# An antibody Fv against a Sutterellaceae acetyltransferase

The binder covers a surface of this Sutterellaceae acetyltransferase that runs from a helix, across several strands, to an adjoining loop. The heavy chain (HC) lies mainly against the helix, and the light chain (LC) against the strands and loop. Every structure here is a model, and each change in binding is a computed prediction that no measurement has confirmed.

Target sequence: MIICELKNNQRTDALVSELVDIWEDSVRATHSFLTHADIETIKLYVPHAIKAVPHLFVARENTGSIHGFLGISGQKIEMLFIATQYRGHGLGKKLIQETMSLYPITDVVVNEQNQQAIGFYEHMGFEVYDRSAIDEHGGTFPILFMRKP

Starting Fv: VH: QVQLQQSGPGLVKPSQTLSLTCGISGDPNSILISYWNWLRQSPSRGLEWLGRTLFILPKDNDYAVSMKSRITINPDTSRNQFSLQLNSVTPEDTAVYYCARAPMDVFPSGAGGFDVWGRGTLVTVSS VL: QSVLTQPPSASGTPGQRVTISCSGSSSNIGSNVVNWYQQVPGKPPKLLIYYSSSRASGVSDRFSGSKSGTSASLAISGLQSEDEADYYCEALDSSTGDWVFGGGTKLTVL

This is the structural model for those sequences.
């Protein structure tokens, strides 16, 4: 398993499609509070967000299969998704730890209803410091702002 | 890096329509998924948010409660620009008008403020 | 009248620490994060602080934000002459869906 950064010109349509599939698989498993329609609306953003994120890291097997990815903007995690069949093997922790030597990561935002992600980030040393009762669209998906002291 | 170029007339007569345009240069993916806002600033009313559009979901515009009856914001994805139309203006609409981007810090759930601003356009409503 | 309340002015001498307060309600600051802007005369506002306490890109660590209850505070340490500007707080108001601003604080560096 190799972790590498992908520059914008390496983010081909085929690669982005593979990451979108990982995102969708993970979200359907972990975000039960989202409807099918919510996920389809967010999915419109996902390929463009992957292409736009300043720093994108992938965990890649020797055969070229991607098992997870991490997106960073400034010091904030914008996205972290692990293929469900590779969860529970410490890959999320490895992605964060290996990228921190290059880009300090201090902040993340998570849905309050995603208890598994909150627990993961708390284990990694992040702490909740603020909350928004509604998302930027006025929806009922509260978000937590977390920071590593 | 995103840059905004505002254009439009600086003088509008009462009861007419104020019309401004904001051109956007930058990464096409960032443009599609960012919120694009109109704001204004006057000595008497300070900074006011007027409304926003999202190019990837152009039917889901949001407008300030006080503006809903008079405002239209139109995205134009083919030209990477968006416009403001404010109908039935009065002298109280005299202000410096700004276009601004809300940053892409979180997938559509974040409220990260306005991180890129146009230079501003003074619009005077006077006969 | 602005929805969020700020003192109209603040002042300090170079090297001092200055704080600017922002008071709101349960539907805005009490429920949502606060953003802060600096505006130099003749220029558009510039984002300083977002998500209540995160610094925008390129902003000095002399600037910090905090929030408690329905109030927020911007702190500027090691005050410098170029910090002389107008400062605005901003938050989403959940009751209206509007982004609302404070009236601004004019900071003078003596």

Numbering is sequential along each chain. Binder residues carry HC or LC, and unprefixed residues belong to the target.

At the start, HC N29, HC L32 and HC I33 gather around H48, while HC I56 and HC L57 cover T41, L44 and Y45. LC Y51 rests on K76, V109 and F145, and the serines after it hydrogen-bond to D130 and R147. Each mutant is built on and compared with the reference, the best design so far, which is initially this Fv.

## CDR-H3 and its surroundings

HC F107Y with LC L92K ranks level with the reference, which stays. Neither original side chain has a steady contact. The tyrosine settles against L34 and I42, and the lysine only grazes I134. HC D105 gains a salt bridge to K76 while HC V106 leaves V109, so gains and losses may cancel.

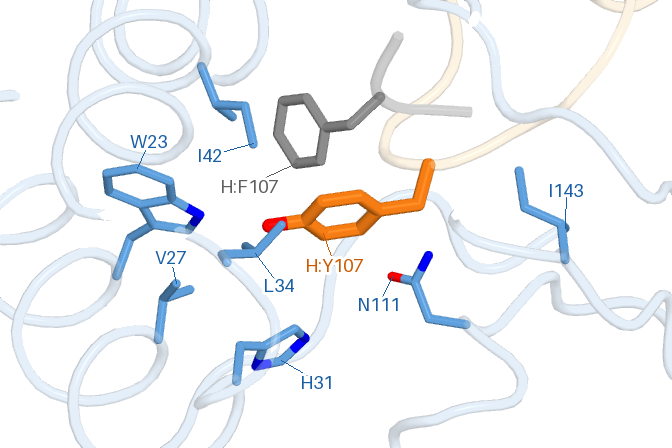
HC F107Y near target L34 and I42, with the old binder laid onto the new pose; in close-ups the old side chain is gray, the new one orange and target residues blue. Dashes in these pictures mark polar contacts in a single prediction; the text follows the consensus of the predictions, so the two can differ.

HC M104R, HC D105R and LC V33R together are predicted to diminish binding and are dropped. HC R104 finds Y45 and H137, and HC R105 lies on V109. LC R33 forms a salt bridge with E136 but gives up the valine's packing on D130 and F145. LC Y51 also loses V109, and LC K67 its packing on D130. Three long, charged side chains may disturb the fit against the strands more than their new contacts repay.

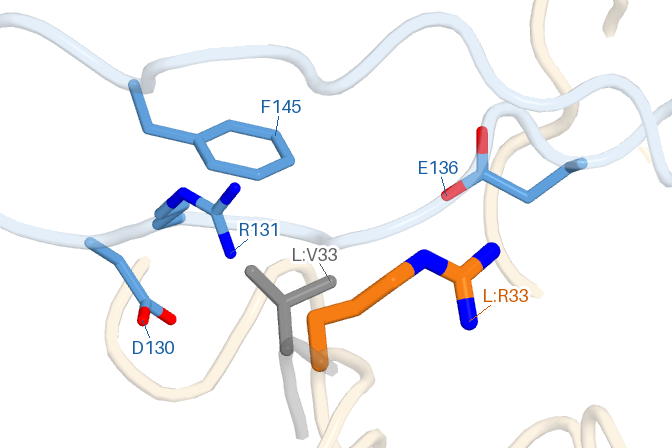
LC V33R with target D130, R131, E136 and F145.

The HC I33V, HC P108E mutant ranks far lower and is discarded. Valine, one carbon shorter, keeps H48 and A49 but loses Y45. The glutamate pairs with K76 and lies against V109 and I143, where proline had no steady contact. Thinner helix packing or a charge beside nonpolar side chains could be responsible, and this pair cannot separate the two.

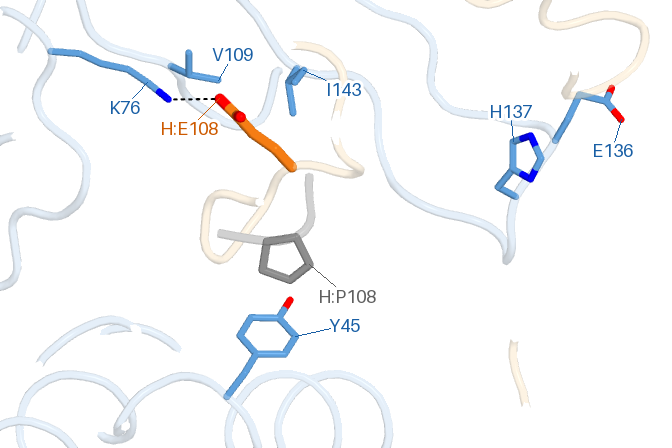
HC P108E with target Y45, K76, V109 and I143.

## CDR-L2 and the strands

Combining HC L54I, LC S31A and LC S52R is predicted to diminish binding sharply, and the reference stands. The mutant has no reliable docked position, so its contacts cannot be read. In the reference, HC L54 makes no steady contact, LC S31 bonds to A133 through the backbone, and LC S52 hydrogen-bonds to D130. Alanine could keep a backbone bond, which makes the bulky arginine a plausible but unproven culprit.

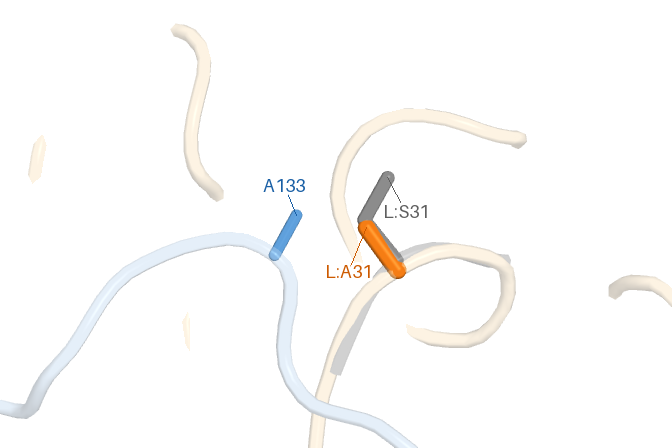
LC S31A beside target A133, with the mutant laid onto the earlier design's pose.

LC S54T plus LC S94R leaves predicted binding about the same, and neither is kept. Threonine retains a hydroxyl and the hydrogen bond to R147. The arginine lies on A133, where serine only brushed I134. HC V106 shifts from V109 to Y45 and V46, and HC D105 pairs with K76, without net benefit.

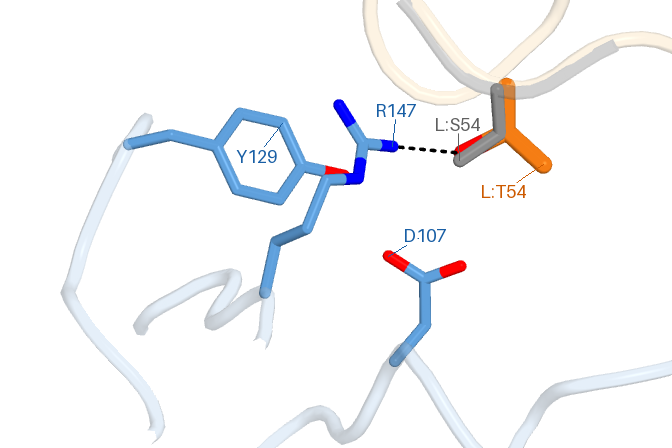
LC S54T with target D107, Y129 and R147.

With HC F107W and LC Y51G, the Fv is predicted to bind worse, so both are set aside. Tryptophan picks up L34, I42 and F141. Glycine, however, removes the ring that covered K76, V109 and F145, leaving only glancing contacts. That lost cover probably outweighs the new packing, though the tryptophan may contribute too.

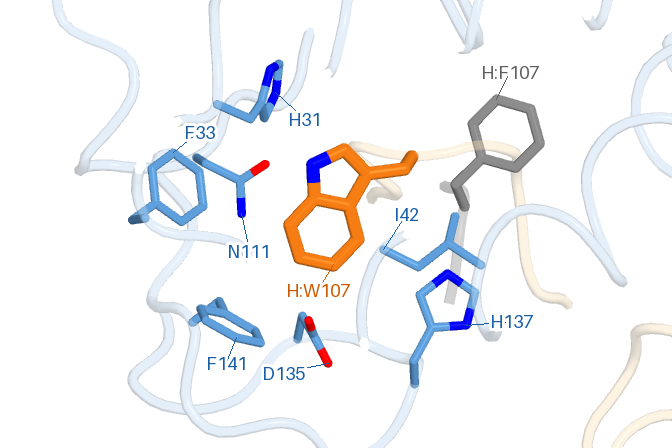
HC F107W with target H31, F33, I42 and F141.

## CDR-H2 and the helix

HC L57W with LC S52K ranks much lower and is not retained. Again the model cannot place the binder with confidence. The mutations replace a leucine resting on T41 and the serine bonded to D130. Both mutants with a long cation at LC 52 fare badly despite the nearby acid, suggesting limited room, although each carries other mutations.

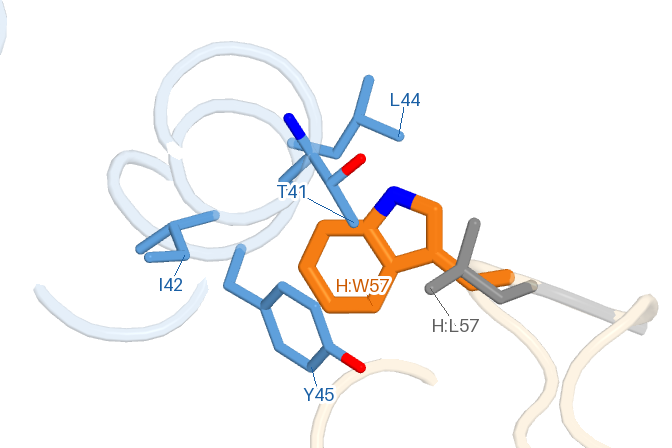
HC L57W near target T41, I42, L44 and Y45, with the mutant laid onto the earlier design's pose.

HC F55L together with LC S52T is predicted to boost binding, and this mutant becomes the reference. HC 55 has no steady target contact as either residue, and threonine keeps the serine's hydrogen bond to D130. These contacts do not explain the gain. A small hydroxyl side chain does appear compatible with LC 52.

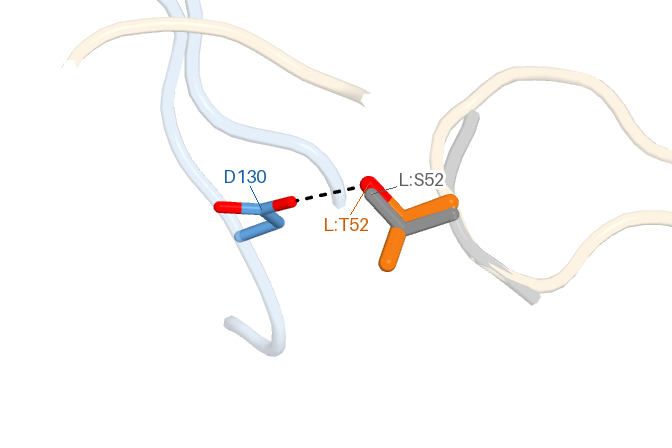
LC S52T beside target D130.

Adding HC L54D, HC I56L and HC P108V gives a mutant that ranks higher and takes over as the reference. Aspartate packs and hydrogen-bonds with Y45, which leucine hardly reached, and HC L56 covers L44 as well as Y45. In the preceding reference, HC P108 already lies against V109, V110, N111 and I143. Valine keeps these and adds a backbone hydrogen bond to N111, perhaps because it has the amide hydrogen that proline lacks. LC S94 also gains a backbone bond with E136. Added polar bonds with preserved packing plausibly explain the gain, but no mutation is tested alone.

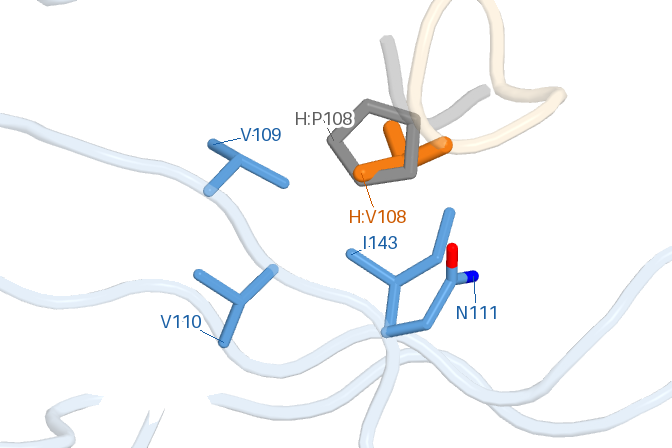
HC P108V with target V109, V110, N111 and I143.

## CDR-H1 around H48

HC N29R, HC S30G and LC L92M make no clear difference to predicted binding and are left behind. Arginine trades the asparagine's hydrogen bond and packing with H48 for contacts with N8 and A52, while staying on K51. Glycine loses only a faint touch on A52, and methionine rests on D135 as leucine does. The bond to H48 seems replaceable.

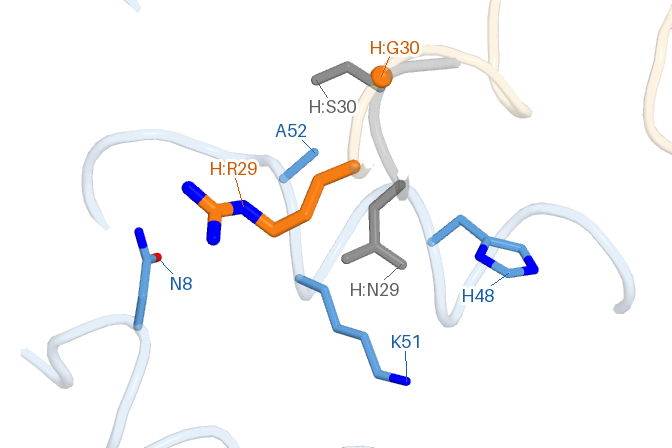
HC N29R and HC S30G with target N8, H48, K51 and A52.

The mutant carrying HC N29D, HC L56I and LC N32H ranks alongside the reference without replacing it. Aspartate keeps the H48 bond and adds a salt bridge to K51, and isoleucine still covers L44 and Y45. Histidine holds the bond to S132 but loses the one to the A133 backbone, and LC S94 lets go of E136. These losses could offset the new ion pair.

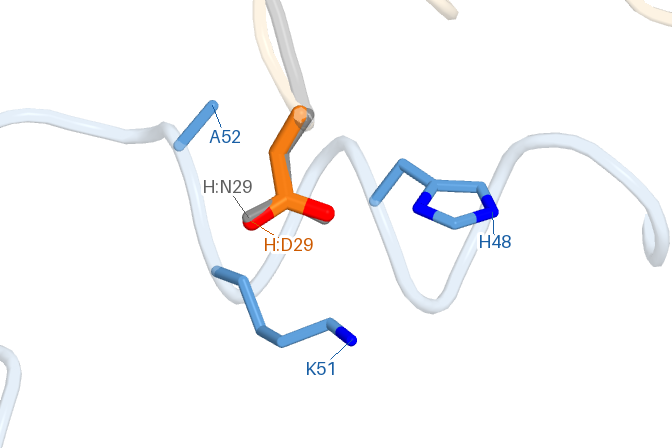
HC N29D with target H48, K51 and A52.

HC N29D, now paired with HC M104L, again leaves the ranking unchanged and is not adopted. The K51 salt bridge returns, and leucine takes over methionine's packing on Y45. With no contact evidently lost this time, the bridge itself seems worth little, as is common where water competes for surface charges.

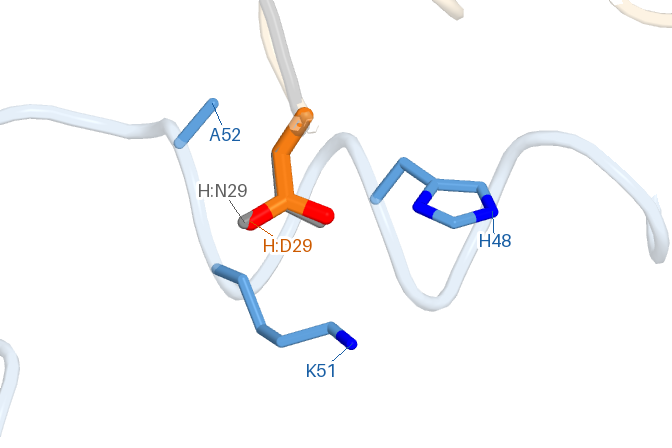
HC N29D shown against target H48, K51 and A52.

HC L32V with LC T96W is predicted to bind about as well as the reference, which remains. Valine still reaches H48, so a shorter aliphatic side chain appears sufficient. Tryptophan merely skims H137, where threonine skimmed E136 and H137, and its bulk finds little to bury.

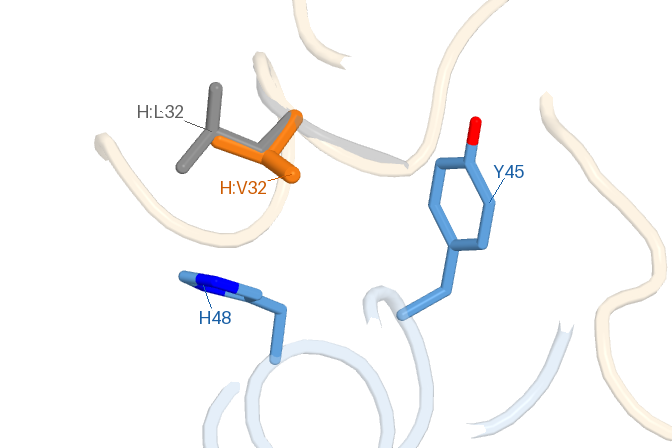
HC L32V with target Y45 and H48.

## The LC contacts and CDR-H3

LC N32Q and LC S54A together have no clear predicted effect, and neither carries forward. The longer amide preserves the bonds to S132 and the A133 backbone. Alanine loses the serine's hydrogen bonds to D107 and R147, which suggests that they add little.

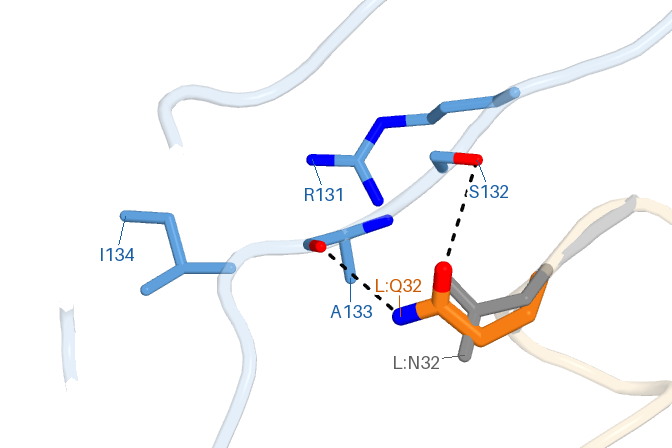
LC N32Q with target R131, S132, A133 and I134.

For LC S31G with LC L92F, the ranking holds steady and so does the reference. Glycine keeps the main-chain bond to A133, which needs no side chain. Phenylalanine lies on D135 just as leucine and methionine do, so LC 92 appears tolerant.

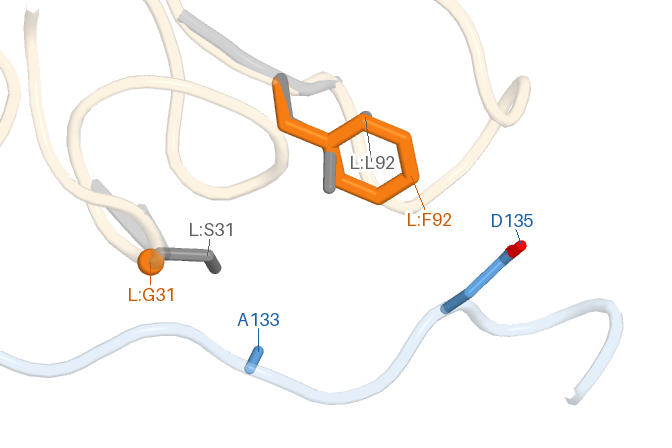
LC S31G and LC L92F with target A133 and D135.

HC D105N plus LC S54Y ranks about the same and is not taken up. Asparagine gives up the salt bridge to K76 but also removes a like charge beside E78, effects that may balance. Tyrosine exchanges the bonds to D107 and R147 for one to the Q75 backbone and packing on K76 and D107. LC Y50 and LC Y51 also engage K76, while LC N32 loses its bond to S132.

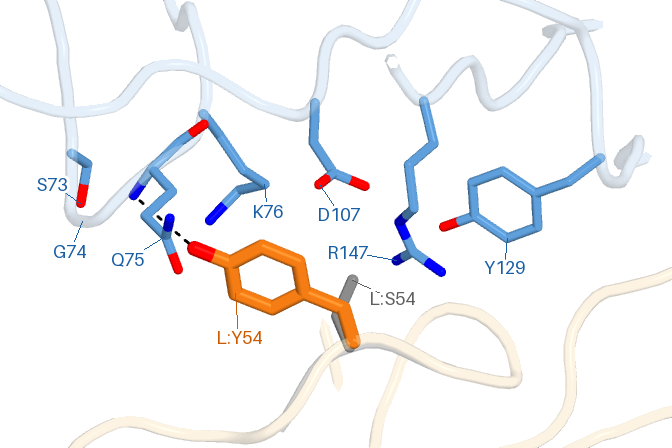
LC S54Y with target Q75, K76, D107 and R147.

HC L56Y, HC F107D and LC S95V are together predicted to diminish binding, leaving the reference in place. In that reference, HC F107 sits among W23, V46, A49, M79 and F81, a hydrophobic pocket. Aspartate abandons it and only grazes N111, while HC V106 loses Y45 and HC V108 loses V109 and V110. HC Y56 adds H48 packing and a bond to the L44 backbone, and LC V95 loses only a faint touch on E136. The emptied pocket is the likeliest cause, though it is not isolated.

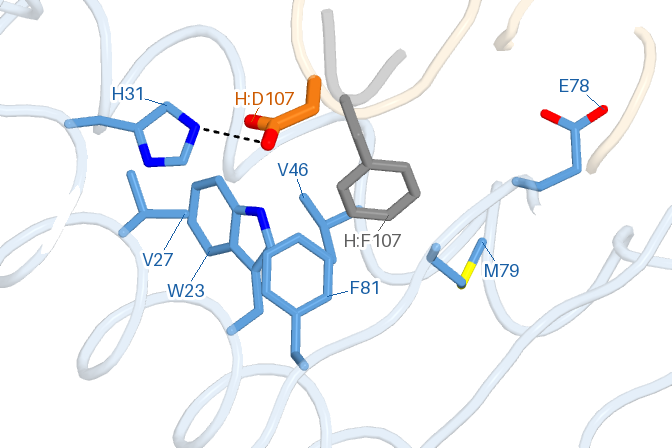
HC F107D with target W23, V46, M79 and F81.

## The whole interface

The best design carries HC L54D, HC F55L, HC I56L, HC P108V and LC S52T. It is predicted to bind far better than the starting Fv, with a confidently modelled interface.

Its sequence: VH: QVQLQQSGPGLVKPSQTLSLTCGISGDPNSILISYWNWLRQSPSRGLEWLGRTDLLLPKDNDYAVSMKSRITINPDTSRNQFSLQLNSVTPEDTAVYYCARAPMDVFVSGAGGFDVWGRGTLVTVSS VL: QSVLTQPPSASGTPGQRVTISCSGSSSNIGSNVVNWYQQVPGKPPKLLIYYTSSRASGVSDRFSGSKSGTSASLAISGLQSEDEADYYCEALDSSTGDWVFGGGTKLTVL

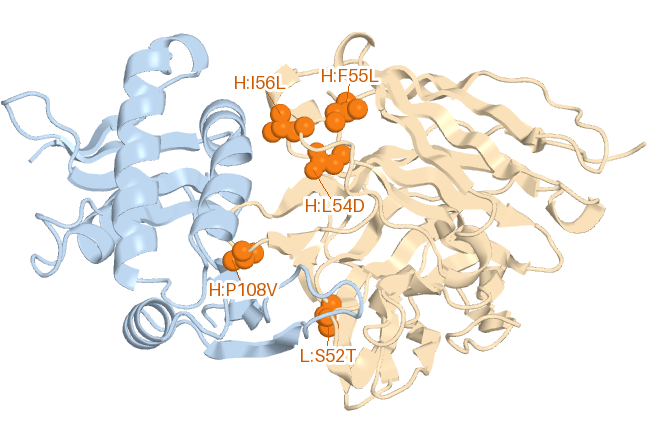
The final complex, with the target pale blue, the binder pale orange and side chains that differ from the start as orange spheres.

The predictions favor nonpolar cover of the helix around L44, Y45, H48 and A49, supplied by HC I33, HC L56, HC L57, HC M104 and HC V106, with HC D54 bonding to Y45. They favor an aromatic ring at HC 107 for the pocket by W23 and F81, and a compact nonpolar residue at HC 108 whose backbone can bond to N111. On the strands, the favored arrangement keeps LC V33 and the LC Y51 ring on F145, with a small hydroxyl at LC 52 facing D130. HC 29, LC 54 and LC 92 accept varied side chains with little predicted change.

The predictions argue against acids at HC 107 or HC 108, long cations at LC 52, clustered arginines, and removal of the LC Y51 ring, although each is tested only alongside other mutations. New salt bridges repeatedly bring no predicted gain, so this target appears better served by close packing and well-placed hydrogen bonds.